Q: A phenylalanine on a loop stands out in an otherwise largely helical site on the target, a PRD domain-containing protein from Leuconostoc mesenteroides. How does this 82-residue minibinder meet that site?

Target sequence: MTQLIESALTLIRHDLLPDIDSSNLNYQRLIVHLRFFVDRLLDESHIQKGENSFDNVMSQHLSESLQKRYTSSYQCAQRVINYFEKQTKQKTGVNEQVYLTMHLQRIVDSSI

Starting binder: MSEREEIREAIRELAKALGSSEEERLKAIRKLLKAKRENPEVYEEVVKDIVDDDIPNKDLFLAIEQADFVEEILKIFKFKNQ

Co-folded model of the target and the binder:
Amino acid sequence: MTQLIESALTLIRHDLLPDIDSSNLNYQRLIVHLRFFVDRLLDESHIQKGENSFDNVMSQHLSESLQKRYTSSYQCAQRVINYFEKQTKQKTGVNEQVYLTMHLQRIVDSSI
Amino acid sequence: MSEREEIREAIRELAKALGSSEEERLKAIRKLLKAKRENPEVYEEVVKDIVDDDIPNKDLFLAIEQADFVEEILKIFKFKNQ
Repeated sequence: MTQLIESALTLIRHDLLPDIDSSNLNYQRLIVHLRFFVDRLLDESHIQKGENSFDNVMSQHLSESLQKRYTSSYQCAQRVINYFEKQTKQKTGVNEQVYLTMHLQRIVDSSI
Repeated sequence: MSEREEIREAIRELAKALGSSEEERLKAIRKLLKAKRENPEVYEEVVKDIVDDDIPNKDLFLAIEQADFVEEILKIFKFKNQ
């Protein structure tokens, strides 16, 4: 649980955001997102209401657009997701890639 | 009624709508995004209150996530706002 999140944050700091300020609201939002994301991956026995999502076709187009527009954040999100999938042996949907990329990019945009 | 209370109510309405039809969710999202555009600093204060909780309310947080997701889609695809 905590180890998964700490490892993800280490990946993020190494790959994208070495100087994250812990008081940054967008960093706090990222932490909460990661906690809920890991909960979704580990708690298969509980069916979560209010699932994803917008139309899967729209999500794929958005993901492709985010990959072009926010390449570094997208690649970092992909590494975190690959790590989580290996550790939990769960697959994630394209919406998780989109959400995490947006969270990372918000921090990138507020860091300068 | 304050801008903060309006934004909180819009978030709560979207959280309730998450279990509803796509049309109802999008309507609630449009209402929240309008309030965000009108008062972006107040919106950030409300978001900060939600995330600073020791145990953040999952439904309120998911509502904010859904609204941000739709907002990014609108920027990328330039959909008409109806």

A: Mostly through helix 4, which touches that residue, the target's Phe54, and through helix 3 and the loop between them. Every structure and binding outcome here is computed, not measured. Each variant is built on and compared with the template, the best design so far.

Q: What happens with V47K in helix 3 plus F61V and I64L in helix 4?

A: The variant is predicted to bind far worse. In the template, Val47 rests against the target's Leu25 and Arg29, Phe61 against its Val32, His33 and Phe36, and Ile64 grazes its Arg29. The variant cannot be placed reliably. Losing the ring or putting lysine near an arginine could hurt, but the edits cannot be separated.

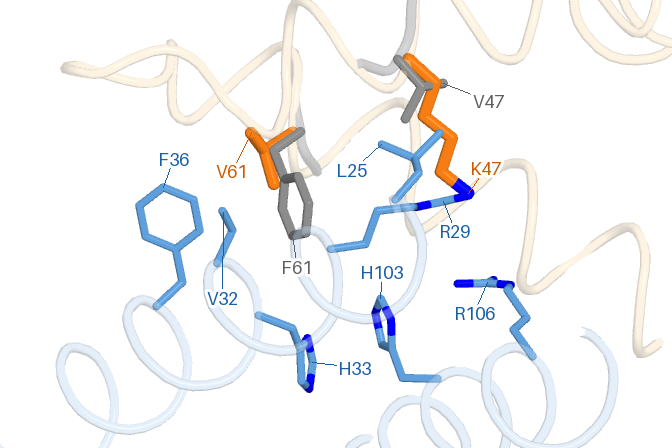
F61V and V47K are overlaid on the template's pose near target Leu25, Arg29, Val32, His33 and Phe36, with old side chains gray, new ones orange and target residues blue. In every panel, a dashed line is a polar contact in that particular model; the discussion ignores those that don't recur across predictions.

Q: What about E65L in helix 4?

A: The predicted effect is strongly negative. Glu65 hydrogen-bonds to the target's His103, which a leucine side chain cannot do. No dependable complex emerges, so the need for a polar partner here is an inference.

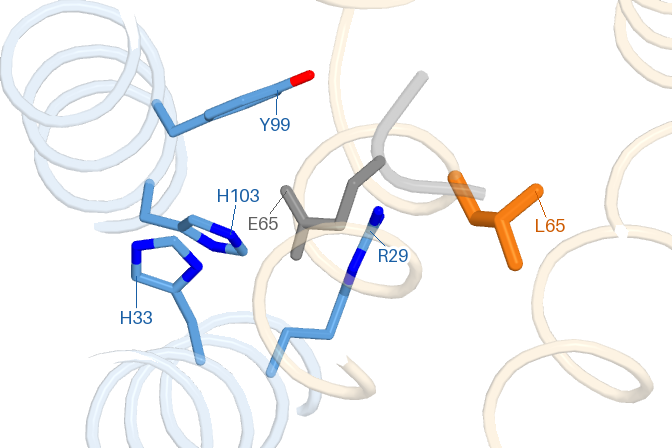
E65L is overlaid on the template's pose beside target His33, Tyr99 and His103.

Q: And D68N, a turn further along?

A: It is predicted to bind worse. Asp68 forms salt bridges with the target's Arg29 and Arg106, while the similarly sized but neutral asparagine only brushes them, suggesting that charge matters. Other contacts go too, including binder Glu72's hydrogen bond to target Tyr70.

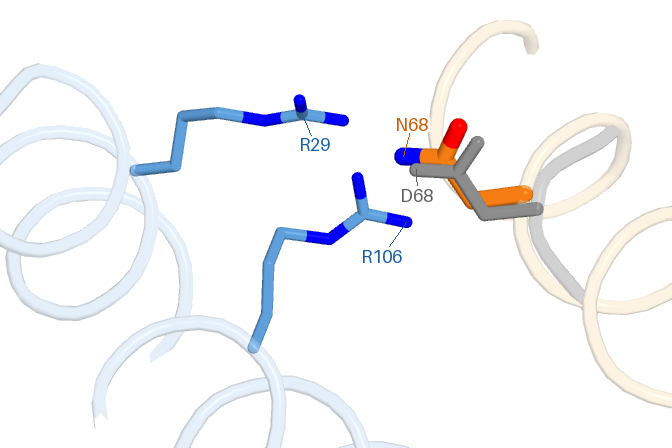
D68N is shown with target Arg29 and Arg106.

Q: How does F61R fare?

A: Predicted binding is far worse, and the binder has no trustworthy placement. A flexible, charged side chain probably suits the patch of target Val32, His33 and Phe36 much less than Phe61's flat, nonpolar ring. The starting design remains the template.

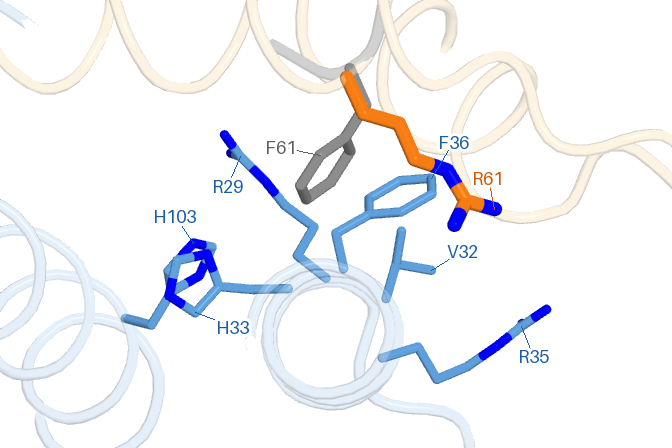
F61R is superimposed on the template's pose near target Val32, His33, Arg35 and Phe36.

Q: What do K58E and D68E, both in helix 4, do together?

A: Their predicted effect is positive, and this variant becomes the template. Glu58 keeps the lysine's contact with target Phe36 and adds a salt bridge to target Arg40. Glu68 preserves the bridges to target Arg29 and Arg106. The new charge pair may outweigh losses elsewhere, such as binder Gln66's hydrogen bond to target Tyr99, but neither edit is tested alone.

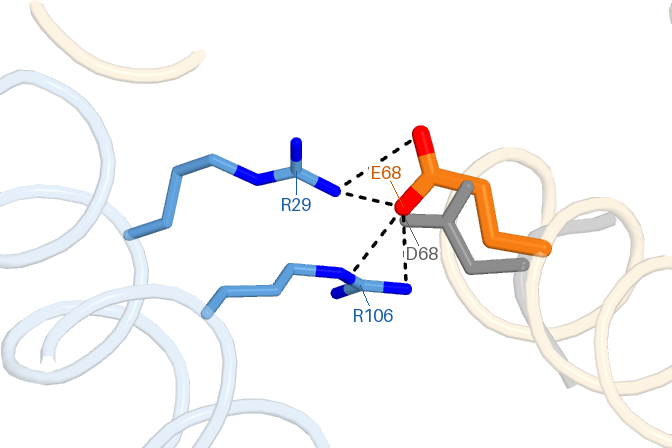
D68E appears beside target Arg29 and Arg106.

Q: What comes of E22L in helix 2?

A: The predicted effect is neutral, so the template stands. Glu22 has no consistent partner, whereas leucine reaches the target's Phe54, and binder Ile73 gains contact with target Met58. The contacts do not explain why this extra packing brings nothing.

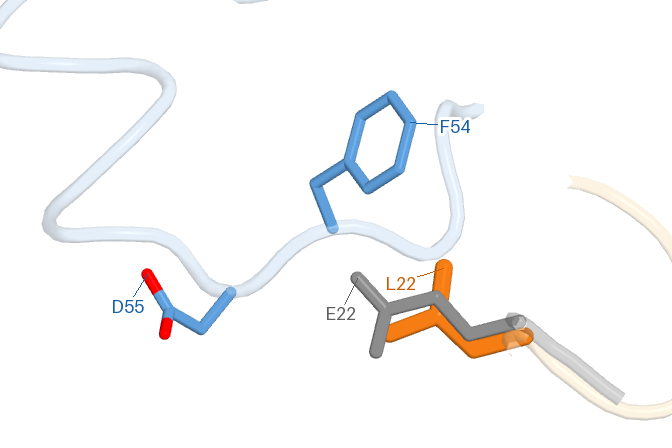
E22L is shown near target Phe54 and Asp55.

Q: And F77L in helix 4?

A: Predicted binding is about the same, and the edit is not kept. Phe77 lies against the target's Met58, a contact leucine gives up. Binder Ile73 picks up that methionine, which may compensate.

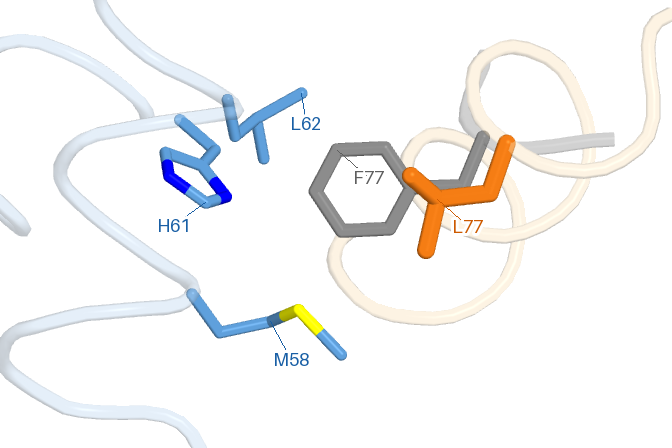
F77L is drawn with target Met58, His61 and Leu62.

Q: Suppose D52S in helix 3 comes with F69H and E71D in helix 4?

A: That combination is predicted to bind worse. The contacts hardly change: binder position 52 still grazes target Gln28, position 71 still has no regular partner, and His69, like Phe69, meets the target's Leu62, Val98 and Tyr99. A more polar ring may suit that hydrophobic patch less, though histidine cannot be singled out.

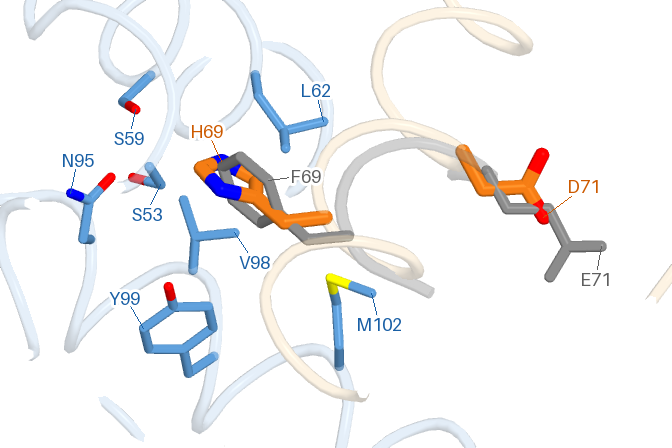
F69H and E71D are shown with target Leu62, Val98, Tyr99 and Met102.

Q: What about K48G in helix 3, P56A in the loop and I73V in helix 4?

A: The predicted effect is negative. Lys48's packing against target Leu25 dwindles with glycine. Pro56 lies against target Val32 and Phe36, while alanine only skims the latter. Val73 touches target Met58 instead of target Leu62. Every edit shrinks a side chain, so thinner packing is a plausible shared cause.

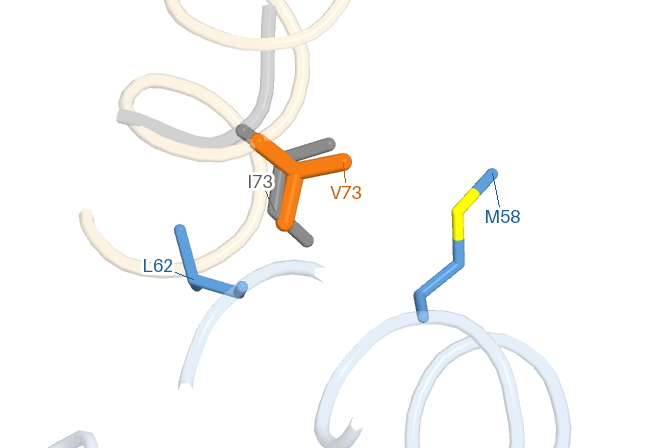
I73V appears with target Met58 and Leu62.

Q: How does E44D in helix 3 do alongside F61D?

A: This variant is predicted to bind far worse. Binder position 44 makes only glancing contact either way. Asp61 still touches the target's Phe36 but loses its Val32 and His33. Given the result for F61R, replacing the ring with a charge is the likelier cause, and contacts gained further along helix 4 do not make up for it.

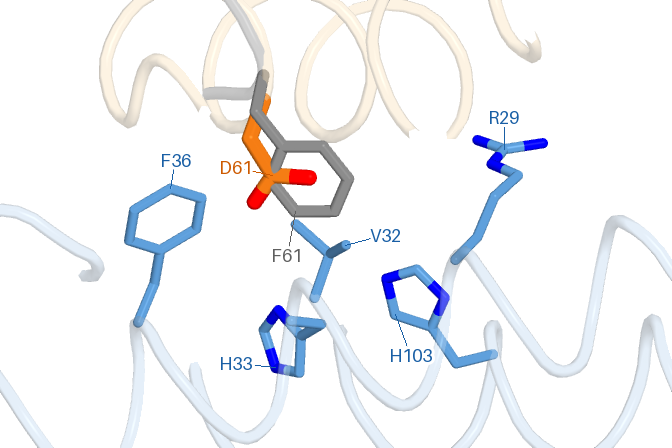
F61D is shown with target Val32, His33 and Phe36.

Q: And N57Y in the loop, with F61K and E65D?

A: The predicted effect is again strongly negative, with no reliable arrangement of the complex. Asn57 merely grazes target Phe36. The template's Glu65, however, hydrogen-bonds to the target's His33 and His103 and leans on its Tyr99. Aspartate may be too short for that, but losing binder Phe61 could suffice to explain the result.

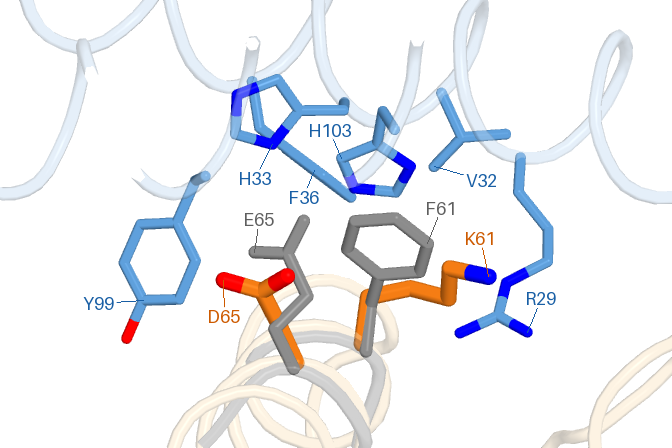
E65D and F61K are overlaid on the template's pose near target Val32, His33, Phe36, Tyr99 and His103.

Q: What does P56K do by itself?

A: It leaves predicted binding essentially unchanged and is not carried forward. Lysine gives up the proline's contacts with target Val32 and Phe36. Meanwhile binder Asp54 settles against that valine and forms a salt bridge with target Arg35, so the loop seems able to compensate.

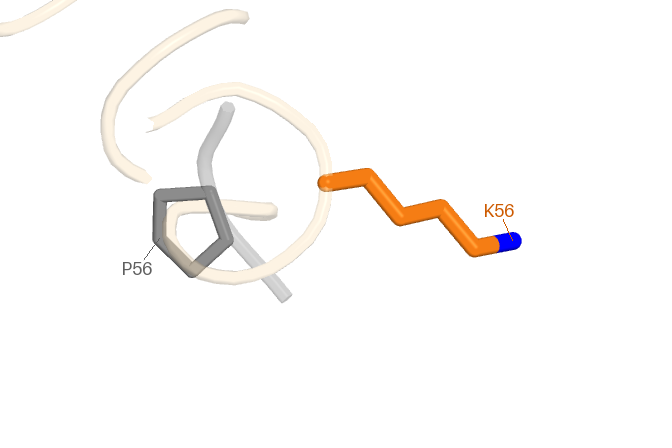
P56K is shown with the old binder laid onto the new pose and no target residue near enough to draw.

Q: What about V47F in helix 3?

A: The variant is predicted to bind far worse. Val47 contacts target Arg29, and phenylalanine keeps that while adding target Leu25. Binder Glu65, though, loses its packing against target Tyr99. The bulky ring may disturb how the helices sit, but the contacts alone do not explain so large a drop.

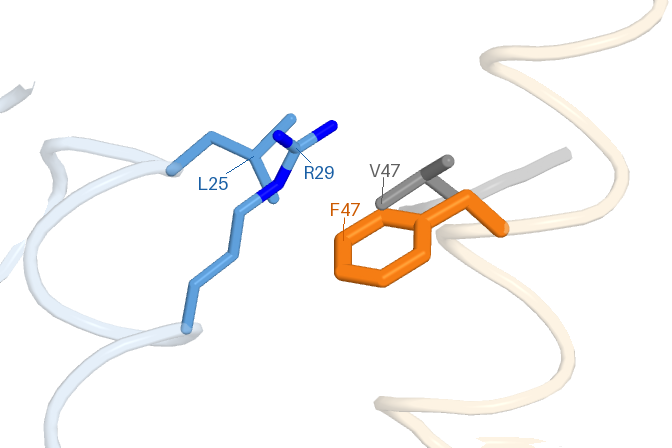
V47F is drawn beside target Leu25 and Arg29.

Q: And I73F in helix 4?

A: It is predicted to bind better, giving a new template. Ile73 touches the target's Leu62, whereas Phe73 spans its Met58 and Leu62, probably filling that nonpolar surface more fully. Elsewhere, binder Arg25 gains a hydrogen bond to the backbone of target Ser53 and binder Ile29 meets target Phe54, although binder Ile76 leaves target Leu62.

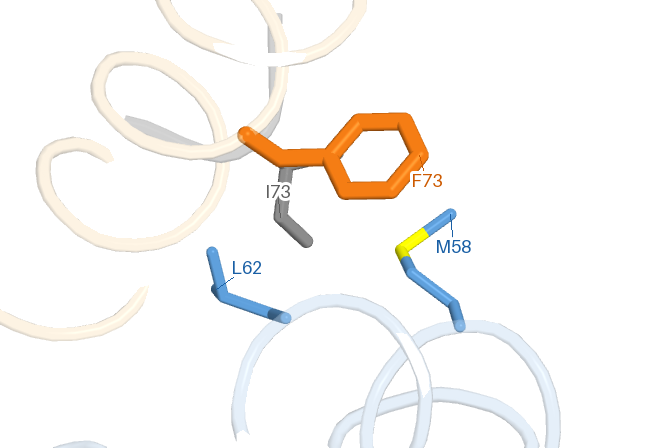
I73F is shown with target Met58 and Leu62.

Q: What follows from I55S in the loop, with F69M and K75R in helix 4?

A: The predicted effect is positive, and all three edits enter the template. Binder position 55 has no lasting target contact before or after. Met69 retains the ring's contacts with target Leu62, Val98 and Tyr99 but drops target Phe54, Met58 and Ser59. Arg75 hydrogen-bonds to target Tyr70, which lysine only brushes, despite lying near the like-charged target Arg69. That bond or methionine's flexibility may help, but the credit cannot be assigned.

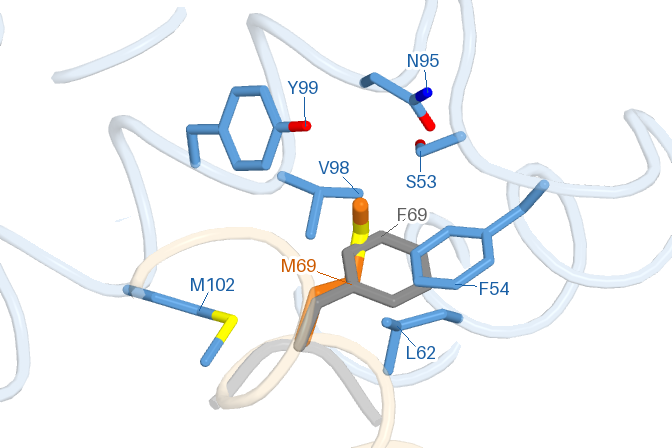
F69M appears among target Phe54, Leu62, Val98 and Tyr99.

Q: How do G19N in helix 1 and R25K in helix 2 fare?

A: Predicted binding stays about level, and neither is kept. Binder position 19 has no stable contact in either form. Lys25 trades the arginine's packing and backbone hydrogen bond at target Ser53 for contact with target Phe54, perhaps an even exchange.

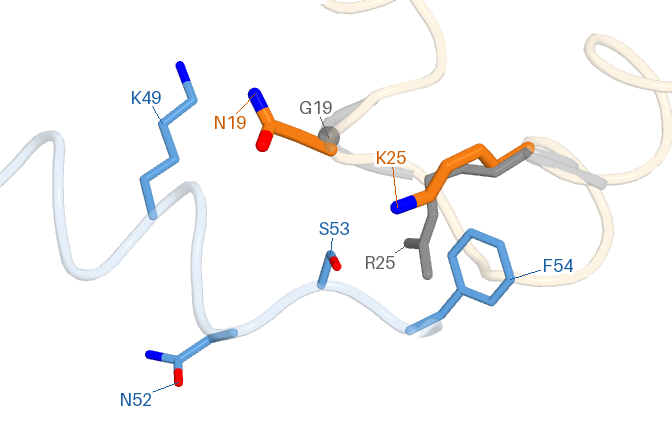
R25K and G19N are shown with target Lys49, Asn52, Ser53 and Phe54.

Q: And D52E in helix 3?

A: The predicted effect is neutral, leaving the template as it is. Either acid only skims the target's Gln28, so the extra length apparently finds nothing useful.

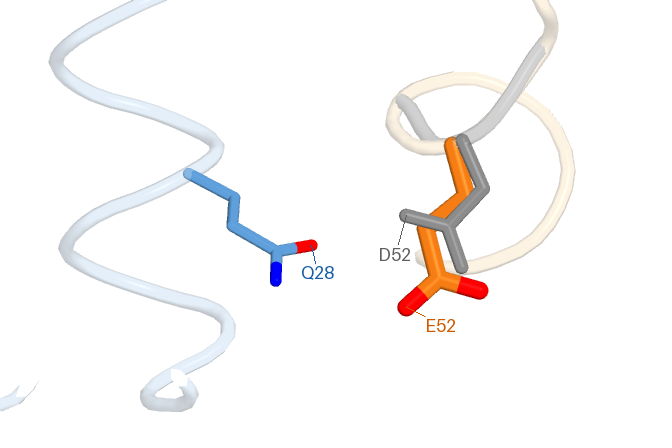
D52E is drawn beside target Gln28.

Q: Which design is best overall?

A: The one carrying I55S, K58E, D68E, F69M, I73F and K75R. It is predicted to bind far better than the start, with a confidently modelled interface.

Final binder: MSEREEIREAIRELAKALGSSEEERLKAIRKLLKAKRENPEVYEEVVKDIVDDDSPNEDLFLAIEQAEMVEEFLRIFKFKNQ

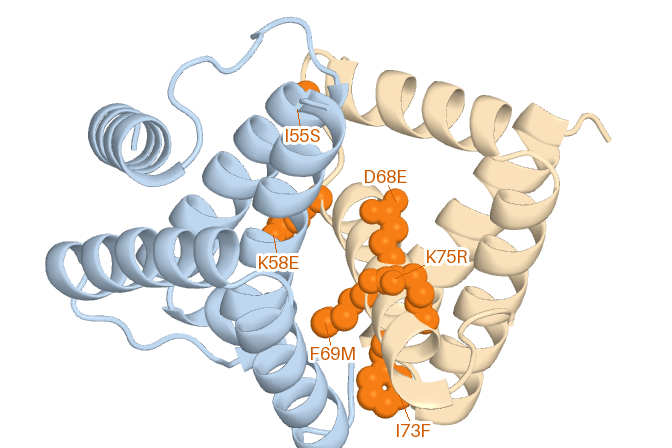
The whole final complex shows the target in pale blue and the binder in pale orange, with side chains that differ from the start as orange spheres.

Q: What does this target want from a binder?

A: The predictions favor an interface carried by helix 4, mixing nonpolar packing with well-placed acids. They favor phenylalanine at binder position 61, against target Val32, His33 and Phe36, and glutamate at 65, facing target His33 and His103. An acid at 68 suits target Arg29 and Arg106, and phenylalanine at 73 covers target Met58 and Leu62.

Other preferences are less certain because they arrive in combinations: binder Glu58 near target Arg40 and Lys49, a hydrophobic residue such as methionine at 69, and binder Arg75 beside target Tyr70.

The predictions disfavor charged or small replacements at binder position 61, leucine at 65, a neutral amide at 68 and a bulky ring in place of Val47. The single edits at 22, 52, 56 and 77 make little difference. Extra contact alone does not ensure better predicted binding, which seems to need side chains whose size and charge match the patch they face.